# Editing a minibinder against a Stenotrophomonas nuclease

Target, a nuclease from Stenotrophomonas: MRTLPLLALLCMPALAGAATSRHASAQVKDQQGTPCVTVGDERAPVTVDHVQLFERSAGRERPLATAELGGDGQTLAPGHCLRLDEQPALRGVALSPGQAYGVVLVSSVPGPEGPSRRWYRGLFCVVGEGAQRHVLPLRDTPRERQKDLAACQLRQAP

Starting binder: MSKKDIILFASYIEIDGDDIDIYFEYNKKKKILKITVFINNEDGDTYYIKPSKKYIKYLIDYYGL

Backbone model:
Amino acid sequence: MRTLPLLALLCMPALAGAATSRHASAQVKDQQGTPCVTVGDERAPVTVDHVQLFERSAGRERPLATAELGGDGQTLAPGHCLRLDEQPALRGVALSPGQAYGVVLVSSVPGPEGPSRRWYRGLFCVVGEGAQRHVLPLRDTPRERQKDLAACQLRQAP
Amino acid sequence: MSKKDIILFASYIEIDGDDIDIYFEYNKKKKILKITVFINNEDGDTYYIKPSKKYIKYLIDYYGL
């Protein structure tokens, strides 16, 4: 089951289009035990219209929740972050210590043929409980990410 | 164009050390599914298809939207 939808998509006939889309890293910061997500290295404000949250395990992501930001989205200035606990659709999602999670900010930018999409993906885990709870970011490459996750899990022992 | 007519969802898989990110944008009015694929965060390939009603329902149900 885990591979069937992806394989089917890769085999489907498709009409090729001009690629104006971009995939970039988001930075995930700890704000008092809550993930807070930036738009990475952008130099101008970005309008975010969706936040998607995933549990990551065994090389796959399982969707946990999606927040659609109302109106025309929320403008996120460089260096500012979006708190996941301030999004009503995300507030109830339990984040287990030692488990890896993915978050994607989805934005639109003006383009010559209308808006184009940009996706900003960040990865993190949570350590500690109560007042000691905090968020650890995971690095982008699979090898570095595995090291960061292992370190996160060791901090949850015993 | 109305944002109510657009459904966004995403998928991810790691295969043999490669990160494959797949992003979907379904226009309910035009019945066109835009699919953008990134491999290891490299420039994405974009595809447009007209999915069957059964296929798009399966994808939306599977990804929890």

All structures and binding changes described here were computed predictions, not measurements.

## Step 1: E14F

Predicted binding to the target after E14F was reduced. Binder E14, on the first strand, lay against target G59 and shared a backbone-to-backbone hydrogen bond with it. Phenylalanine kept both interactions, so the contacts did not explain the decline. The starting binder remained the parent sequence, meaning the best design so far and the base for the next edit.

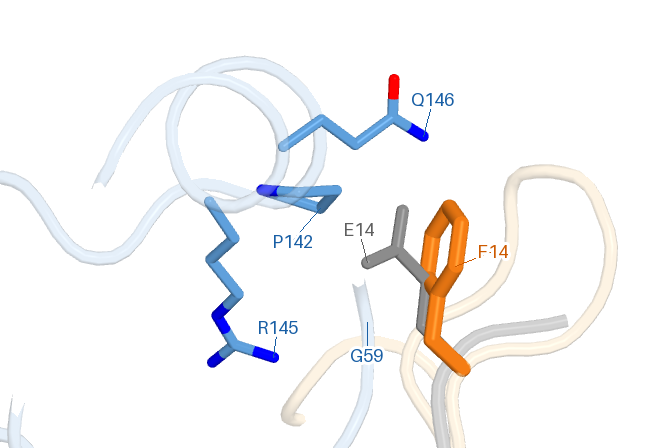
E14F near target G59, P142, R145 and Q146, with the old side chain in gray, the new one in orange and target residues in blue. The close-ups each come from a single predicted structure, whose polar contacts are dashed; some don't hold up in repeat predictions, and the text doesn't count them.

## Step 2: G17Y

With G17Y, the binder ranked far below the parent sequence in predicted binding. Binder G17 sat in a loop and only brushed target P142, while the tyrosine variant could not be placed reliably on the target. Glycine allows backbone angles that other residues disfavor, so the loop may have needed that freedom, or it may have lacked room for a ring.

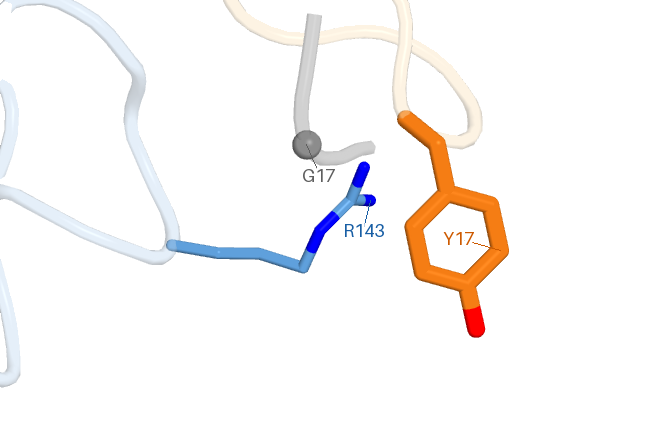
G17Y shown with target R143.

## Step 3: S11Y

Modelling S11Y suggested essentially unchanged binding, and the edit was not kept. Binder S11, on the first strand, had only glancing contact with target L6 and R121. Tyrosine merely grazed target R60. The larger side chain apparently found little to hold and little to collide with.

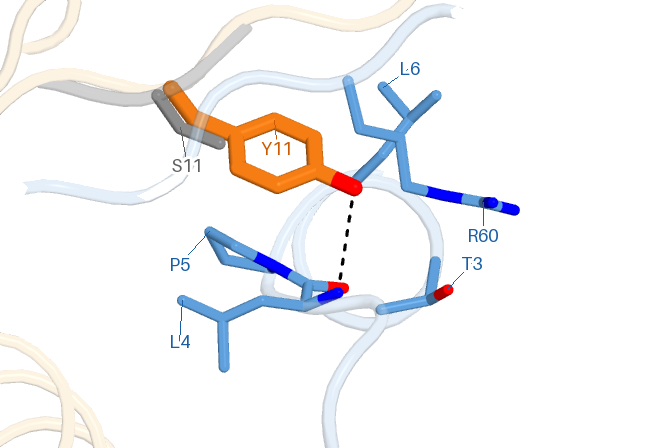
S11Y shown with target T3, L4, P5, L6 and R60.

## Step 4: D21Y

Swapping in D21Y gave a stronger predicted binder. On the second strand, binder D21 had rested against target H23 and formed a salt bridge with target R121. Tyrosine gave up that bridge, lay against both residues and reached target D140 with a hydrogen bond.

A ring offers a broad face to histidine and arginine, and this, together with the polar tip, plausibly outweighed the lost charge pair. The gain came even though binder Y23 lost contact with target V104 and binder D19 now sat near the similarly charged target D140. D21Y was carried forward into the parent sequence.

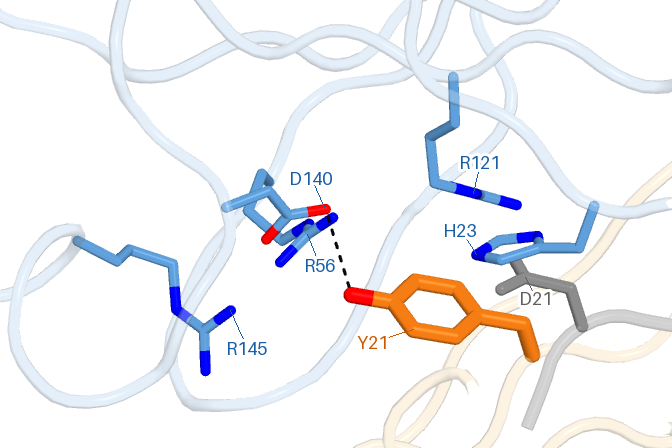
D21Y shown with target H23, R56, R121, D140 and R145.

## Step 5: Y23V

Computed binding after Y23V was sharply reduced. Binder Y23, also on the second strand, had hydrogen-bonded to target H23 and R121 while nestling against target H23 and W119. With valine, no dependable bound arrangement emerged. Valine suits a strand, but it probably lacked the reach, ring and hydroxyl needed to engage these residues.

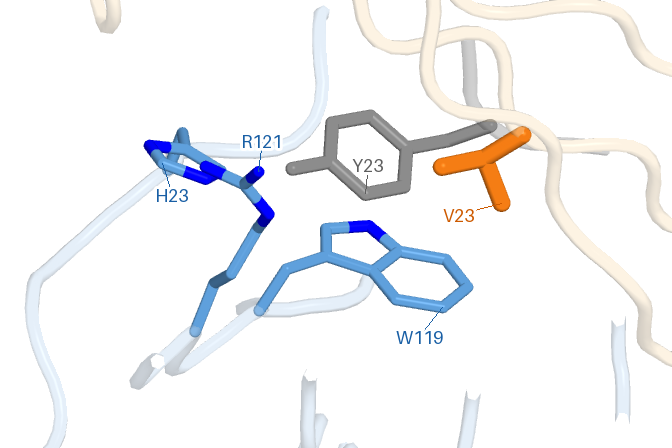
Y23V shown with target H23, W119 and R121.

## Step 6: A10L

With A10L, the design was predicted to rank far below the parent sequence as a binder. On the first strand, binder A10 had touched target W119 and hydrogen-bonded through its backbone to target Q52. Leucine met target F54 instead, and the binder shifted.

Binder Y12 and Y21 gained hydrogen bonds to target R56, but Y21 lost its bond to target D140, and binder L8 parted from target R117. A likely reading was that the strand lay too close to the target to accommodate a larger side chain.

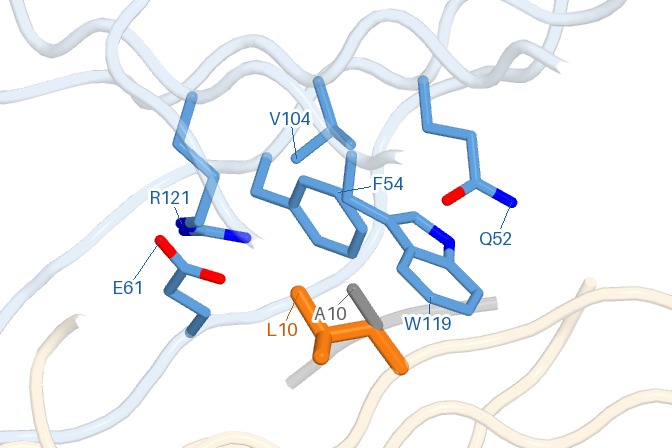
A10L shown with target Q52, F54, V104 and W119.

## Step 7: Y12R

The calculation for Y12R suggested much poorer binding. Binder Y12, on the first strand, had lain against target R56, G59, R60 and E61, whereas the arginine variant had no trustworthy placement. The edit removed a ring and put a positive charge among target arginines, and either change could have contributed.

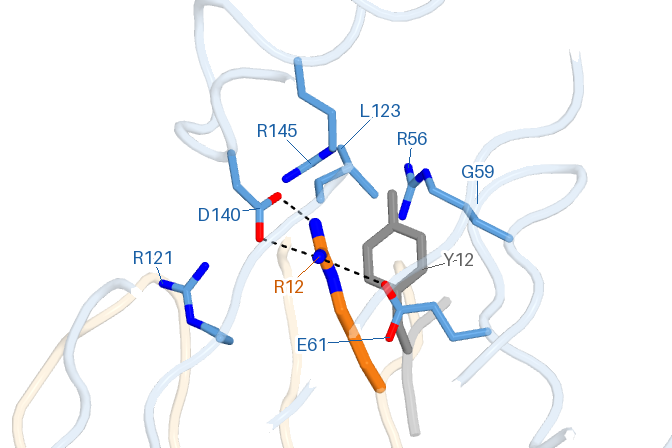
Y12R shown with target R56, G59, E61, R121 and R145.

## Step 8: Y12D

Swapping in Y12D left a weaker predicted binder. In place of the tyrosine's contacts, aspartate formed salt bridges with target R56, R121 and R145 and touched target R121 and P142. It also came close to the negative target residues E61 and D140.

The binder moved, with its E14 and G17 reaching target R143. Binder E14 lost its backbone bond to target G59, and binder L8 lost contact with target V106. Negative charge fared less badly here than positive charge, but the new bridges apparently could not make up for the ring's fit and the nearby repulsion.

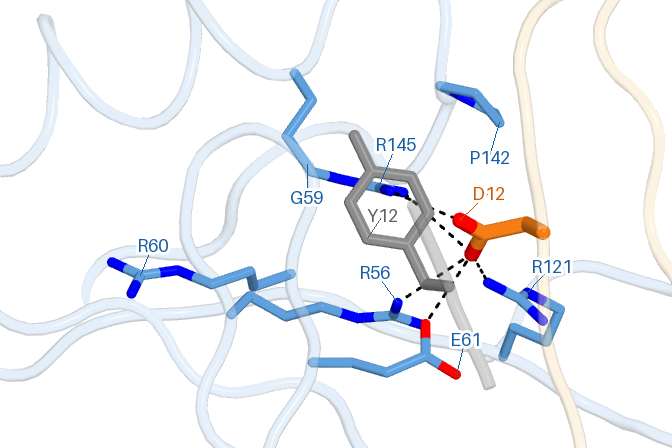
Y12D shown with target R56, E61, R121, P142 and R145.

## Step 9: F24M

Predicted binding after F24M improved. Binder position 24, on the second strand, made only marginal contact with target W119 as either phenylalanine or methionine. The gains appeared elsewhere: binder E25 settled against target W119, and binder Y63, in the helix, met target F54.

Neighboring side chains on a strand point in opposite directions, so position 24 probably faced the binder's interior. Flexible methionine may have let the sheet and helix settle more favorably, an indirect effect. F24M joined D21Y in the parent sequence.

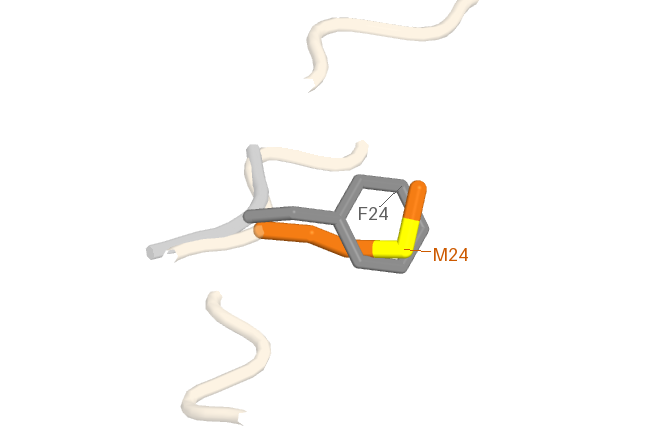
F24M on the binder, with no target residue near enough to be drawn.

## Step 10: Y23M

With Y23M, expected binding fell far below that of the parent sequence. Methionine preserved the contact with target W119, but lost the tyrosine's contact with target H23 and its hydrogen bonds to target H23 and R121.

Binder Y21 also left target H23, and binder A10 lost its hold on target Q52 and V104. New hydrogen bonds from binder Y12 and Y21 to target R56 did not rescue the design. Together with Y23V, this implied that a merely hydrophobic side chain was insufficient here.

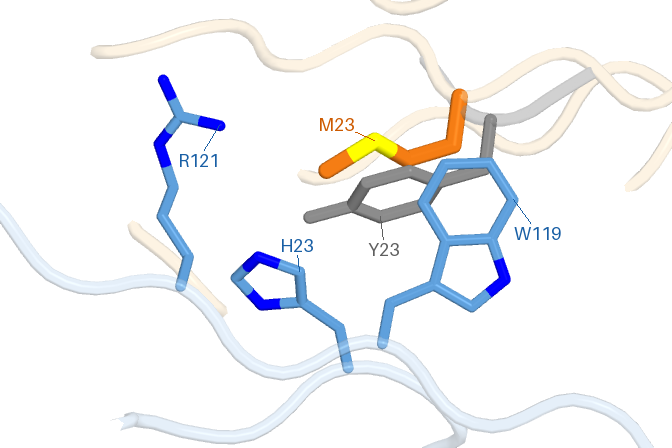
Y23M shown with target H23, W119 and R121.

## Step 11: A10R

Modelling A10R pointed to much poorer binding. In this parent sequence, binder A10 touched target F54, V104 and W119 and made its backbone bond to target Q52. Arginine retained those neighbors and also hydrogen-bonded to Q52, but the binder was displaced.

Binder L8 lost its backbone bond to target Q52, and binder Y23 lost its bond to target R121, which now bonded to binder Y21 and N41. As with leucine, extra bulk seemed to disturb the fit, and a charge would have been poorly suited to this hydrophobic patch.

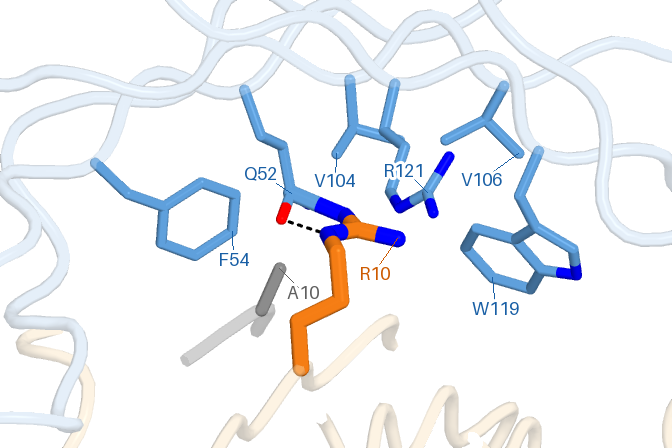
A10R shown with target Q52, F54, V104, W119 and R121.

## Step 12: S11D

Swapping in S11D produced a much weaker predicted binder. Binder S11 had by now acquired a backbone hydrogen bond to target R121. Aspartate instead formed a salt bridge with target R60, and the binder changed position.

Binder Y12 gained a backbone bond to target R60, but binder L8 and A10 both lost theirs to target Q52. Since tyrosine had been tolerated here, albeit in an earlier parent sequence, charge was a likelier cause than size. The new attraction may have drawn the strand out of alignment.

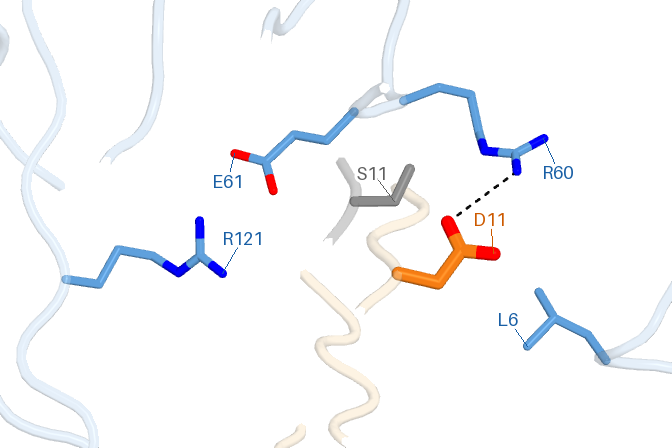
S11D shown with target L6, R60, E61 and R121.

## Step 13: L8A

Computed binding after L8A was reduced. Binder L8, on the first strand, had fitted among target H50, V106, R117 and W119. Alanine kept the backbone bond to target Q52 and the contact with W119, but no longer reached the others. The cost probably came from the surface that leucine's branched side chain had covered, and a new contact between binder K3 and target D49 did not offset it.

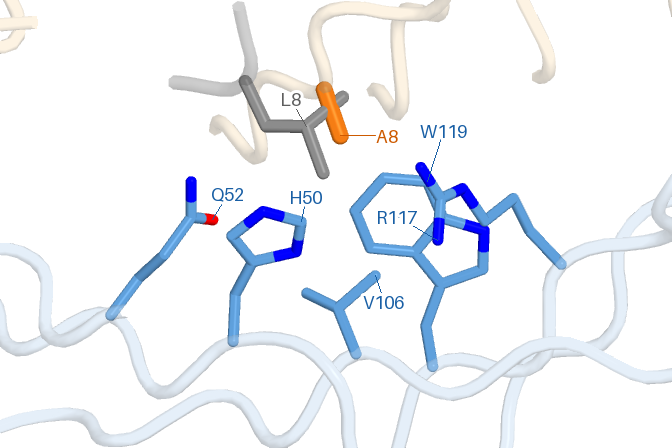
L8A shown with target H50, Q52, V106, R117 and W119.

## Step 14: A10H

With A10H, the binder ranked far below the parent sequence in modelled binding. Histidine hydrogen-bonded to target Q52 and leaned on target Q52 and F54, but lacked alanine's contacts with target V104 and W119. Binder L8 lost its backbone bond to target Q52, while binder Y63 and L65 separated from target F54 and T66, respectively.

Hydrophobic, charged and aromatic replacements had now all done badly at this position. Their shared feature, greater size than alanine, was the simplest explanation.

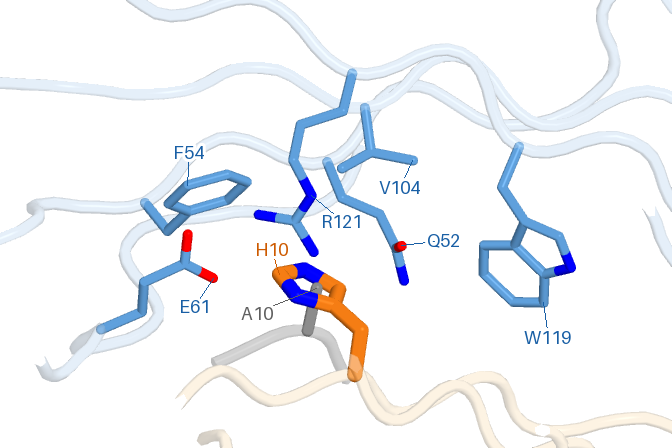
A10H shown with target Q52, F54, V104 and W119.

## Step 15: Y21W

The prediction for Y21W suggested poorer binding. Tryptophan kept the tyrosine's contacts with target H23 and R121 and added target E61, but made no hydrogen bond to target D140.

Binder T36 and F38 gained contact with target W119 as binder L8 lost it, and binder A10 let go of target Q52 and V104. Tyrosine's advantage over both aspartate and tryptophan therefore seemed to lie in combining a moderately sized ring with a hydroxyl.

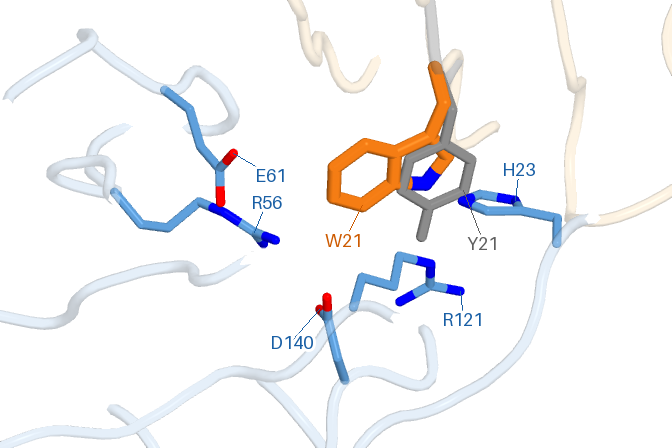
Y21W shown with target H23, R56, E61, R121 and D140.

## Step 16: E25S

Swapping in E25S made the binder much weaker by prediction. Binder E25, on the second strand, had formed a salt bridge with target R117, hydrogen-bonded to target S21 and stretched along target R117 and W119. Serine made no persistent contact with the target.

Binder L8 and A10 also lost touch with target W119, as did binder T36 with target S21. Glutamate's length and charge probably helped secure this part of the interface, although the edit removed both at once and could not separate their roles.

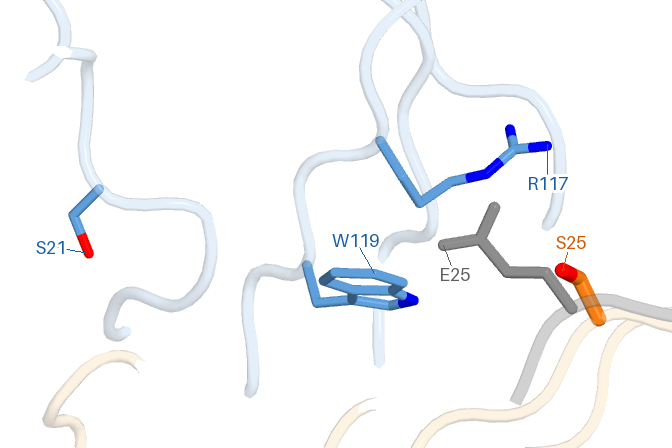
E25S shown with target S21, R117 and W119.

## The resulting design

The best design carried D21Y+F24M and ranked far above the starting binder in predicted binding, with a confidently modelled interface.

Final sequence: MSKKDIILFASYIEIDGDDIYIYMEYNKKKKILKITVFINNEDGDTYYIKPSKKYIKYLIDYYGL

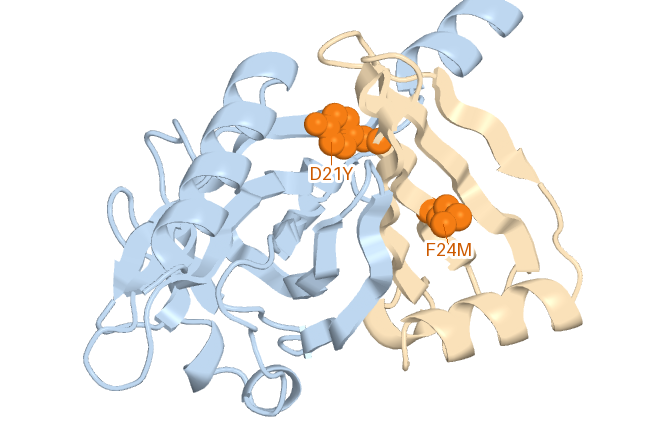
The whole final complex, with the target in pale blue, the binder in pale orange and the side chains changed by D21Y+F24M as orange spheres.

## What this target wanted from a binder

The predictions favored a first strand held close to target Q52 by backbone hydrogen bonds from binder positions 8 and 10. Position 8 did better with leucine, which reached target H50, V106 and R117. Position 10 did best as a small alanine against target F54, V104 and W119. Binder position 12 preferred tyrosine to either charge beside target R56 and G59 to E61.

On the second strand, the predictions favored tyrosines at binder positions 21 and 23, pairing ring contacts around target H23 with hydrogen bonds to target D140, H23 and R121. Binder position 25 favored the long, acidic glutamate beside target R117. Away from the main contacts, methionine was preferred to phenylalanine at binder position 24, and glycine to tyrosine at position 17.

The binder changes to avoid, by these predictions, were enlarging A10, trimming L8 or E25, removing the rings of Y12 or Y23, and placing aspartate at 11, phenylalanine at 14 or tryptophan at 21. Although the site was rich in arginine, new salt bridges accompanied poorer predicted binding when the binder shifted and gave up existing backbone hydrogen bonds.